# Shaping a minibinder for a bacterial response regulator

How can one small protein cover exposed hydrophobic side chains while also satisfying the charged groups and bare backbone beside them? That is the problem posed by this site on a bacterial response regulator transcription factor. The binder is a helical minibinder of 90 residues.

Target sequence: MKRILIVTQHADNFSKLAMGLSAEKANDIIWVNSVAAARSAAFSLLDLIIIDENLEGRSGLSIAKDMIRVNALAQLALVSELSPEEFHEAAEGLGVLAKLPPHPDEKDAERLLNALMALS

Starting binder: MNLEDLTEEDLEEFELYFIPKELLTRLAEVMREAEELEEETEEELEERARRIQEIYEEIRRKKGFESYDEFLESYFRYKRLRLEFYRRRR

This is the structural model for those sequences.
């Protein structure tokens, strides 16, 4: 069972991703829609934290930097429209598992789960 | 460090070097306590958060880092290297 936190005020954009992540019925998806709630949830055992590109006027990258100070165990996936090269430079030092498109889908979910299992 | 020369065994040892397995287990156990509490109060959350931060501080001290930020930078460099190793094998 994987415990997955999704940080967004636009949950509708993540419905396909969430369905794909729940395909193996043991996975638990936790939704939060504020930075404060994300921080509180990050003190829990989490396998993956998925952060929208923006929330409450902050970039997902900025929020990710806060989250890793709370939870060093969880993997990160960030929504970004940056090119792969631009994202790699911007996310350097965060240990991000994956970049996600703005409307991630079941294929994105499969890639995330495969990467999580490969890291064991 | 040359990532192409690292084995999975080398990376596993590198990971253990940065965060001792005992401390990872303790950290996971404290974090898992949230699953046993259906309704954690703010006071209970703050206490558990403090216990988690104490474990991070113990890691910092044992590894000889001068600050928590220095520890994080080292640890996330290791995580990035492990991801690069994984991506090259796929």
């Amino acid at each position: 069972m994987k415990r997955i936190l999704i940080v967004t005020q636009h949950a509708d954009n993540f419905s396909k991703l969430a369905m794909g992540l729940s395909a193996e019925k043991a996975n638990d998806i936790i939704w939060v829609n504020s930075v404060a709630a994300a921080r509180s949830a990050a003190f829990s055992l989490l396998d993956l934290i998925i952060i929208d590109e923006n929330l409450e006027g902050r970039s997902g990258l900025s929020i990710a930097k806060d989250m890793i100070r709370v939870n060093a165990l969880a993997q990160l996936a960030l929504v970004s429209e940056l090119s792969p090269e631009e994202f790699h430079e911007a996310a350097e030092g965060l240990g991000v598992l994956a970049k996600l498109p703005p409307h991630p889908d079941e294929k994105d979910a499969e890639r995330l789960l495969n990467a999580l299992m490969a890291l064991s | 460090m040359n990532l192409e020369d690292l084995t999975e065994e080398d990376l596993e040892e590198f990971e253990l070097y940065f965060i001792p397995k005992e401390l990872l287990t303790r950290l996971a156990e404290v974090m898992r306590e949230a699953e046993e509490l259906e309704e954690e109060t703010e006071e209970e959350l703050e206490e558990r958060a403090r216990r988690i931060q104490e474990i991070y501080e113990e890691i910092r001290r044992k590894k000889g880092f001068e600050s928590y930020d220095e520890f994080l930078e080292s640890y996330f460099r290791y995580k990035r290297l492990r991801l690069e190793f994984y991506r090259r094998r796929r």

All structures, and all verdicts on whether binding rises, falls or holds, are computed rather than measured. Each variant is built on the working design, the best so far, and compared with it. Residues belong to the binder unless marked as the target's.

## 1. L83Q+R90Q

Say whether L83Q+R90Q raises predicted binding.

Prediction: It does, by a large margin, and both swaps enter the working design. On helix 4, L83 only rests against target L97. Q83 keeps that contact, reaches target L119, and hydrogen-bonds to target Q75 and the target G95 backbone. At the tail, R90 has no lasting partner, whereas Q90 touches target A118 and bonds to the target N114 backbone. The new hydrogen bonds plausibly help, though neither swap is tested alone.

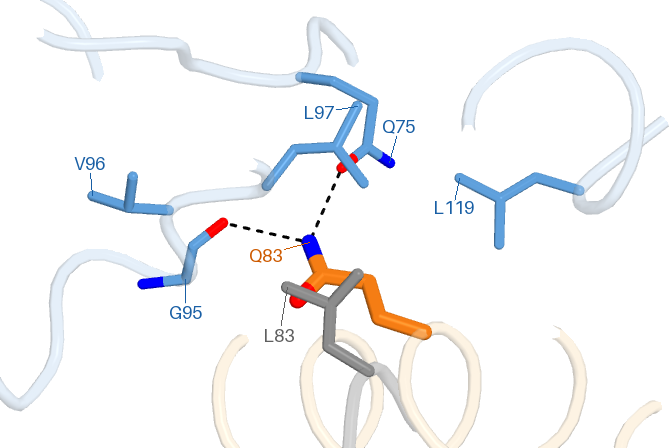
L83Q is shown with the old side chain in gray, the new one in orange, and target Q75, G95, L97 and L119 in blue. The close-ups each come from a single predicted structure, whose polar contacts are dashed; a bond that most other predictions lack is treated as absent in the text.

## 2. M31R+K79E

Is M31R+K79E predicted to improve on the working design?

Prediction: No, it is a long step backward. M31 on helix 2 nestles among target F43, S44, L45 and N71, while K79 on helix 4 bonds to the backbone of target A72 and A74. The variant cannot be placed reliably on the target. Arginine may bring charge into too snug a spot, and glutamate cannot donate lysine's hydrogen bonds.

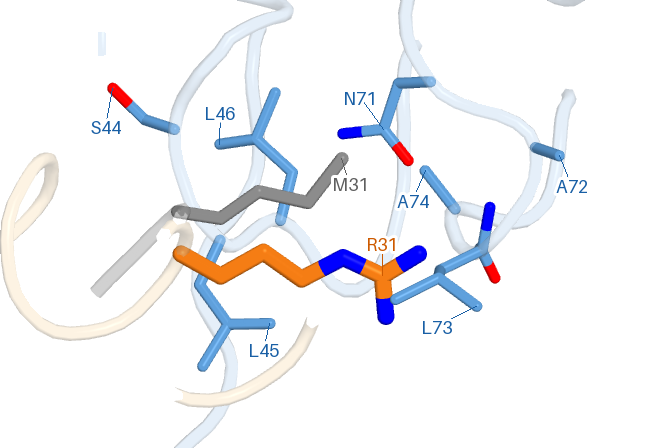
M31R is overlaid on the earlier design's pose, near target S44, L45, N71 and L73.

## 3. D69Q+Y86L

True or false: D69Q+Y86L is expected to impair recognition of the target.

Prediction: True, and severely. On helix 4, D69 forms a salt bridge with target R69, and Y86 lies against target A118 and L119. The swaps remove a charge and a broad ring from opposite ends of the helix. Either loss could matter, but no dependable binding geometry emerges to show which.

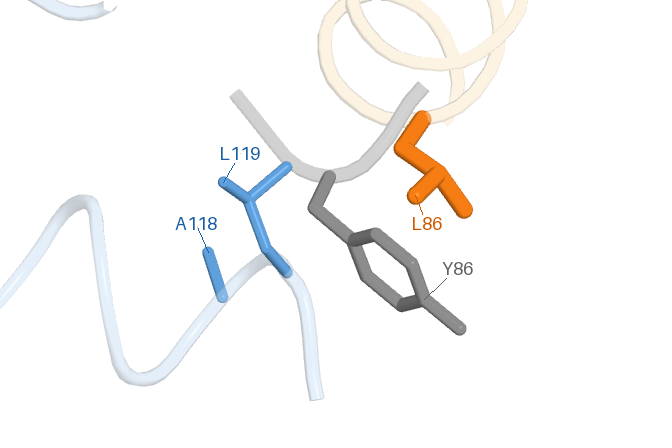
Y86L appears beside target A118 and L119.

## 4. E35Q+Q53R

Check whether E35Q+Q53R gives the target a stronger predicted partner.

Prediction: No, a much weaker one. E35 on helix 2 forms a salt bridge with target R3, which Q35 merely touches. On helix 3, Q53 only grazes the target, but R53 brings a positive charge close to target R39. Y56 also loses its packing against target V70. Lost attraction and added repulsion are the likely costs.

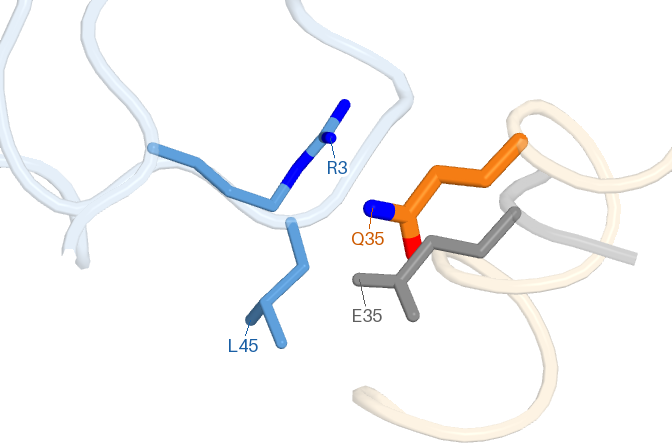
E35Q is drawn with target R3 and L45.

## 5. L24F+L45D

Does L24F+L45D strengthen modelled binding?

Prediction: No, binding gets far weaker. On helix 2, F24 settles against target L73, which L24 only brushes. On helix 3, binder L45 covers target S40 and F43, whereas D45 hydrogen-bonds to the serine and abandons the ring. Y56 also lets go of target V70. The lost nonpolar contact may outweigh the gains, which include a salt bridge from E46 to target R39.

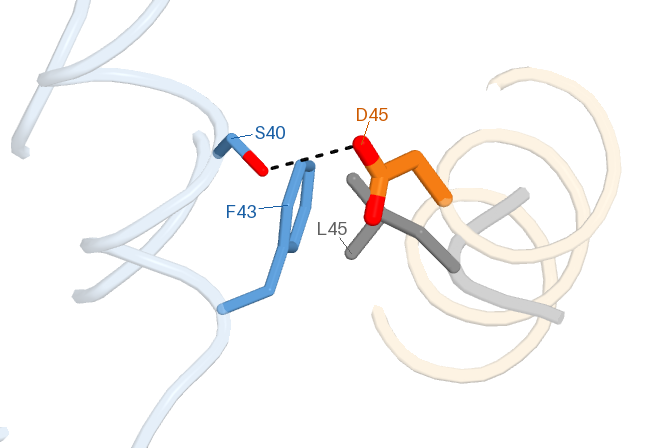
The binder's L45D swap is shown near target S40 and F43.

## 6. I52M+Q83R

Say whether I52M+Q83R raises computed binding.

Prediction: It doesn't; it lowers it sharply. I52 on helix 3 leans on target F43, and Q83 bonds to target Q75 and G95 while fitting against target L97 and L119. The variant's placement is too uncertain to assign contacts. A long, charged arginine may suit those leucines poorly, and flexible methionine may support the ring less well.

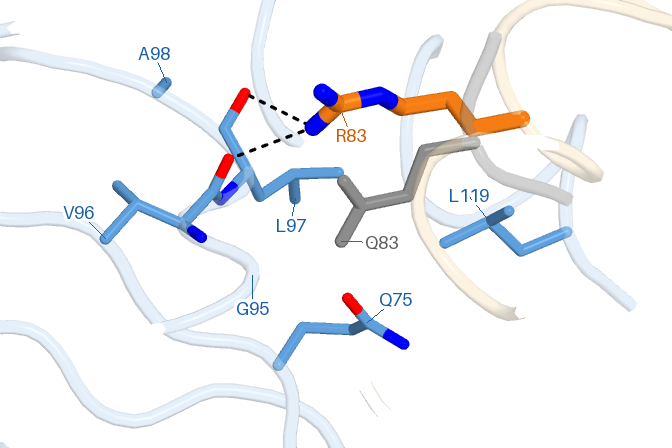
Q83R is pictured with target Q75, G95, L97 and L119.

## 7. A34F+R82K

Should A34F+R82K be expected to improve on the working design?

Prediction: No, it is a major setback. A34 on helix 2 sits against target S44, but F34 finds no stable contact, and nearby M31 loses its backbone bond to target L45 and its packing with target F43 and N71. On helix 4, K82 still touches target L119 but lacks the backbone bond that R82 makes there. The losses around M31 suggest that the bulky ring displaces helix 2.

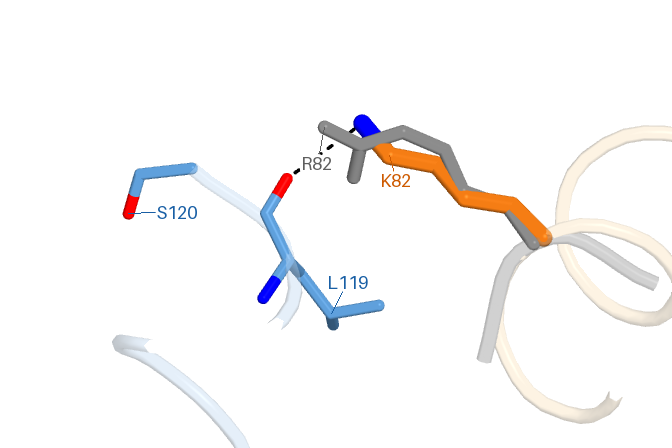
R82K appears next to target L119 and S120.

## 8. E35Q+Q53A

True or false: E35Q+Q53A is predicted to impair recognition.

Prediction: True, recognition suffers. Q35 again reduces the salt bridge with target R3 to simple contact, and A53 gives up glutamine's faint touch on target F43, R69 and V70. The drop is smaller than in variant 4, which differs only at position 53. Arginine is therefore the poorer choice there, probably because target R39 repels it.

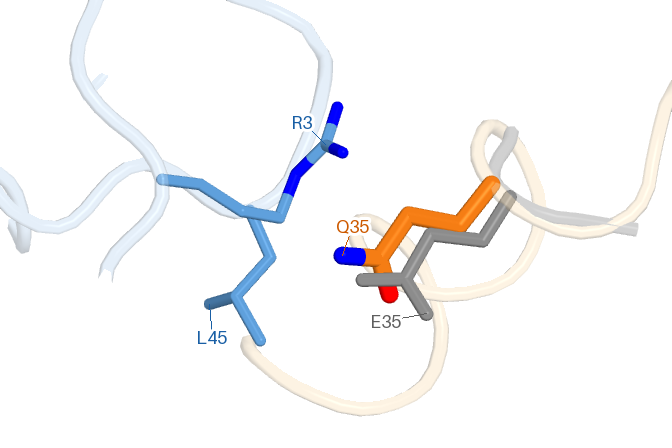
E35Q is seen alongside target R3 and L45.

## 9. R48L+F76D

Does R48L+F76D offer the target a stronger modelled partner?

Prediction: No, a far weaker one. R48 on helix 3 lies against target F43 and bonds to its backbone, while F76 on helix 4 covers target I68, A72 and L94. No trustworthy complex emerges for the variant. Leucine's side chain cannot make that bond, and burying aspartate on a nonpolar patch is presumably costly.

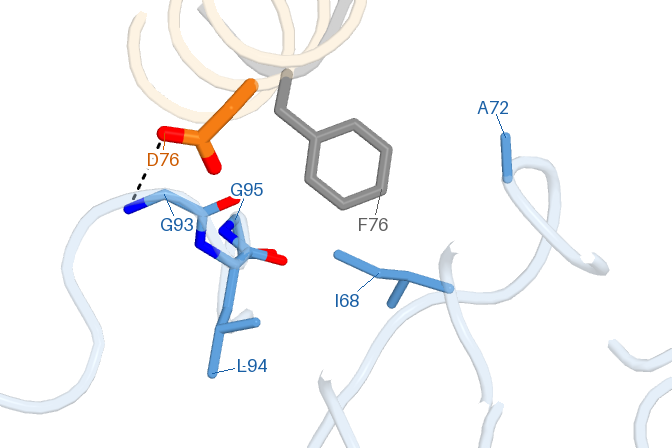
F76D is shown with target I68, A72 and L94.

## 10. L45A+Y68F

Does L45A+Y68F strengthen predicted binding?

Prediction: No, binding weakens greatly. Binder L45 contacts target S40 and F43, and Y68 on helix 4 rests on target R69. The new contacts are unknown because the variant has no convincing placement. Alanine removes most of a hydrophobic side chain while phenylalanine removes only a hydroxyl, so L45A seems the likelier cause, though this pair cannot establish it.

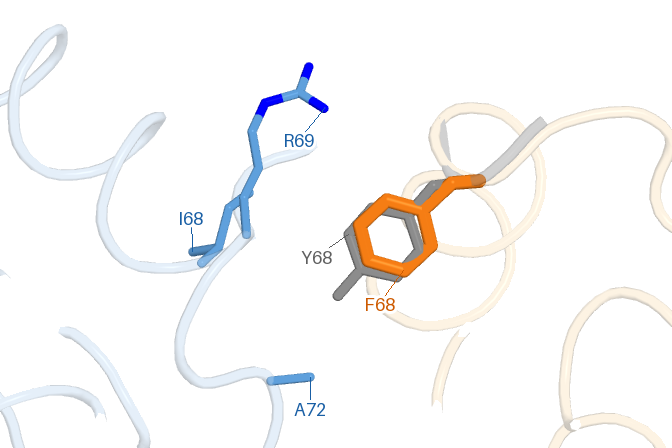
Y68F is drawn near target I68, R69 and A72.

## 11. Y75L+F76L

Say whether Y75L+F76L raises modelled binding.

Prediction: It doesn't; it lowers it. On helix 4, L75 keeps tyrosine's contact with target A72. L76 retains target I68 and L94 but, unlike F76, misses target A72. Elsewhere, M31 parts from target F43 and Y56 from target V70. The two smaller side chains may change how the binder sits, even though both are hydrophobic.

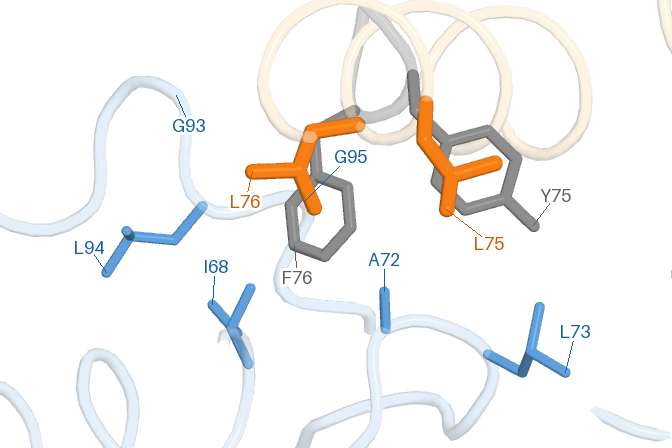
Y75L and F76L appear with target I68, A72, L73 and L94.

## 12. L27I+E35D

Is L27I+E35D a predicted improvement on the working design?

Prediction: No, it is a large step backward. On helix 2, I27 preserves the contact with target L73, and D35 preserves the salt bridge to target R3, so the direct contacts do not explain the drop. However, M31 loses its backbone bond to target L45, and Y56 its packing with target V70. A shorter acid or a differently branched side chain may pull the helix out of position.

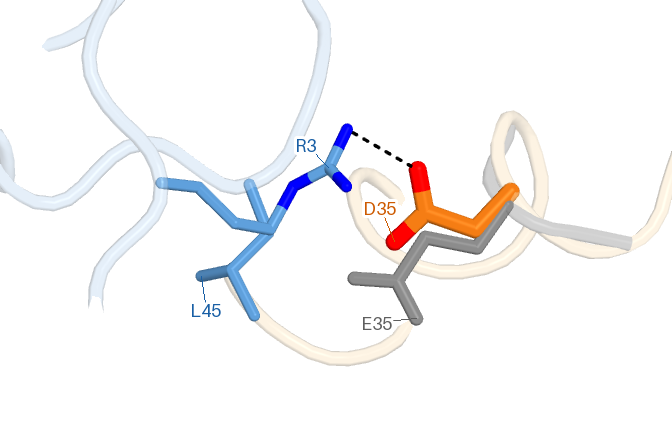
E35D is pictured beside target R3 and L45.

## 13. E35R+Y86D

True or false: E35R+Y86D would impair computed recognition.

Prediction: True, and heavily. R35 replaces the salt bridge to target R3 with two neighbouring positive charges. D86 loses tyrosine's hold on target A118 and L119, and R82 also comes away from target L119. Repulsion at one position and lost packing at the other probably both contribute.

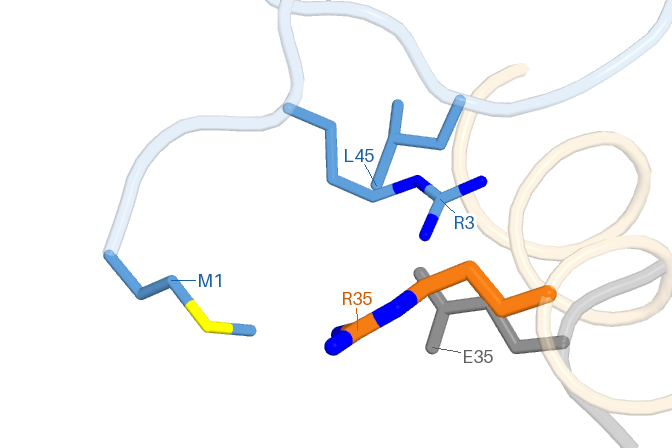
E35R is shown near target M1, R3 and L45.

## 14. Y68F+F76Q

Check whether Y68F+F76Q gives the target a stronger predicted partner.

Prediction: Yes, a stronger one, and both swaps join the working design. F68 rests on target R69 as tyrosine does. Q76 keeps phenylalanine's contacts with target I68 and L94 and adds a hydrogen bond to the target A72 backbone. L72 gains contact with target I68 and Y75 with target L73, although Q90 loses its bond to target N114.

Neutral glutamine can both pack and donate a hydrogen bond, which may distinguish it from aspartate and leucine here, though the credit cannot be divided between the swaps. That F68 is tolerated also points to L45A as the trouble in variant 10.

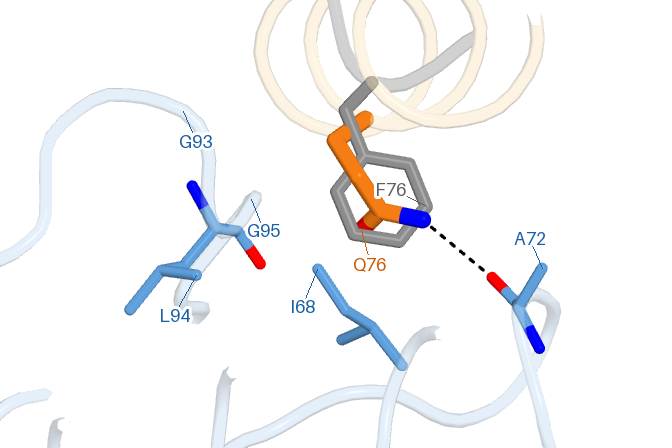
F76Q is drawn among target I68, A72 and L94.

## 15. A28Q+R82K

Does A28Q+R82K strengthen computed binding?

Prediction: Yes, it strengthens binding, and both swaps are carried forward. On helix 2, A28 scarcely reaches target L45, whereas the longer Q28 lies against it. K82 keeps arginine's packing and backbone bond with target L119, and R80 gains a bond to the target V96 backbone. Either new contact may help. Since lysine is acceptable here, A34F looks the more probable cause of the drop in variant 7.

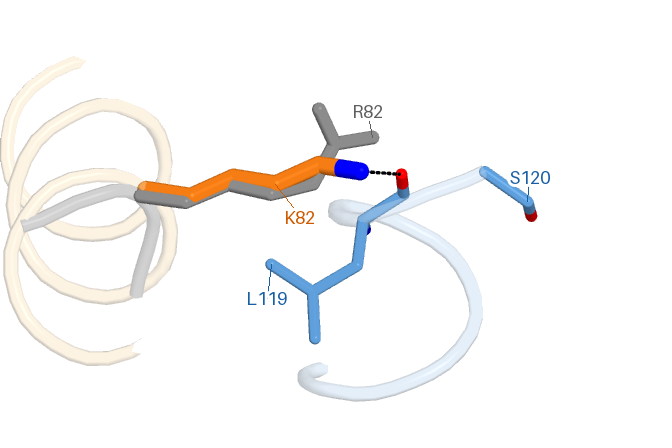
R82K is seen with target L119 and S120.

## 16. I52F+R80Y

Say whether I52F+R80Y raises predicted binding.

Prediction: It doesn't; it lowers it steeply. F52 keeps isoleucine's contact with target F43 and adds target V70. On helix 4, R80 touches target G95 and bonds to the target V96 backbone, whereas Y80 only skims target H88. Helix 2 also loses contacts: L24 leaves target L73, and M31 gives up target N71 and its backbone bond to target L45. Extra bulk at 52 may wedge the surfaces apart, compounding the loss at 80.

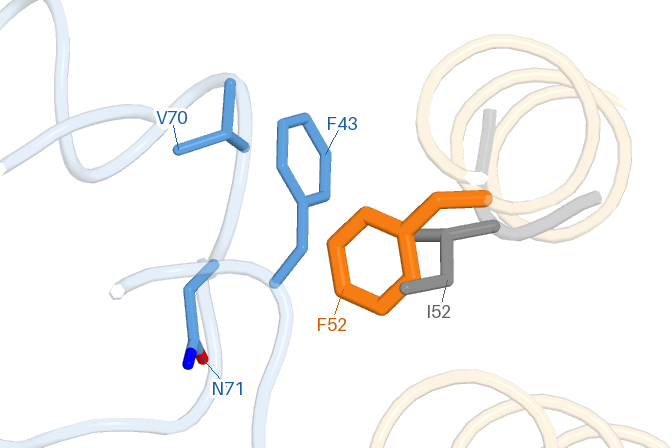
I52F appears beside target F43, V70 and N71.

## 17. K79R+R80E

Is K79R+R80E predicted to improve on the working design?

Prediction: No, the two are roughly equal, and neither swap is kept. R79 retains lysine's backbone bonds to target A72 and A74 and adds one to target L73. E80 trades the bond to target V96 for backbone bonds to target G93, L94 and G95, and R77 gains a salt bridge with target E92. Losses may offset these gains: L72 leaves target A72, Q76 leaves target I68, and K82 no longer hydrogen-bonds to target L119.

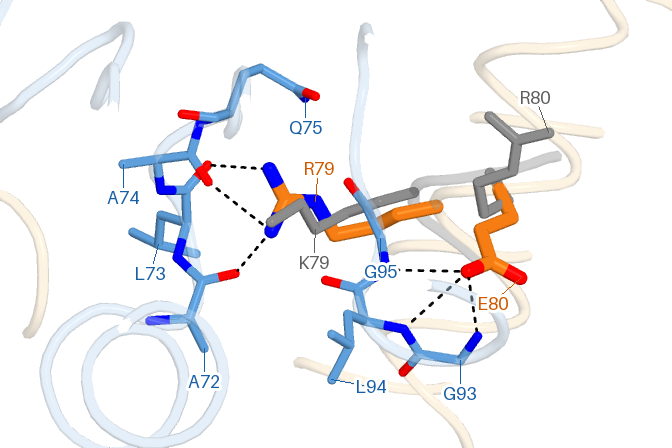
K79R and R80E are shown with target A72, L73, A74, G93, L94 and G95.

## The resulting design

The best design overall is variant 15, which carries A28Q+Y68F+F76Q+R82K+L83Q+R90Q and is predicted to bind far better than the starting binder.

Final binder: MNLEDLTEEDLEEFELYFIPKELLTRLQEVMREAEELEEETEEELEERARRIQEIYEEIRRKKGFESFDEFLESYQRYKRLKQEFYRRRQ

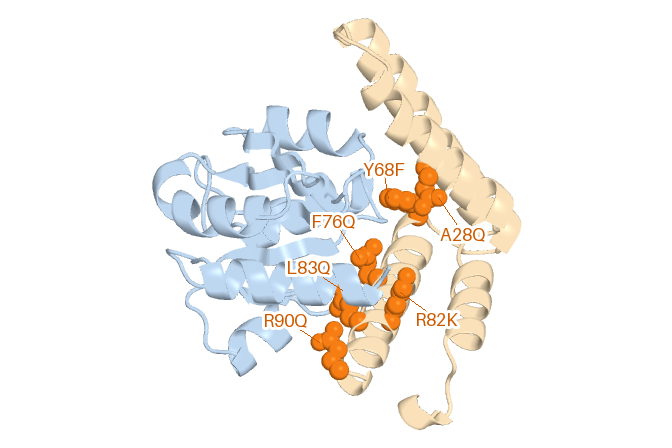
The whole final complex has the target in pale blue, the binder in pale orange, and the side chains that differ from the start as orange spheres.

## What this target wants from a binder

Because the swaps come in pairs, preferences at single positions remain inferences. The predictions favor closely fitted hydrophobic cover: L45, A49 and I52 around target F43, L24 and L27 on target L73, and the Y86 ring over target A118 and L119. They favor keeping M31 seated, with its backbone bonded to target L45 and Q28 touching the same leucine.

Where the target exposes backbone, the predictions favor hydrogen-bonding side chains. Neutral glutamines suit 76 and 83, where nonpolar target residues lie close by, while Y56 and the basic residues at 48, 79 and 82 supply further donors. Position 80 appears to accept either charge if it reaches the target backbone. The target's arginines call for acids, with glutamate at 35 facing target R3 and aspartate at 69 facing target R69.

The predictions disfavor positive charge at 35 or 53, charged side chains at the packed positions 31, 45, 76, 83 and 86, large rings at 34 or 52, and a shortened side chain at 45. Even conservative swaps deserve caution, since they can keep their own contacts while others disappear across the interface.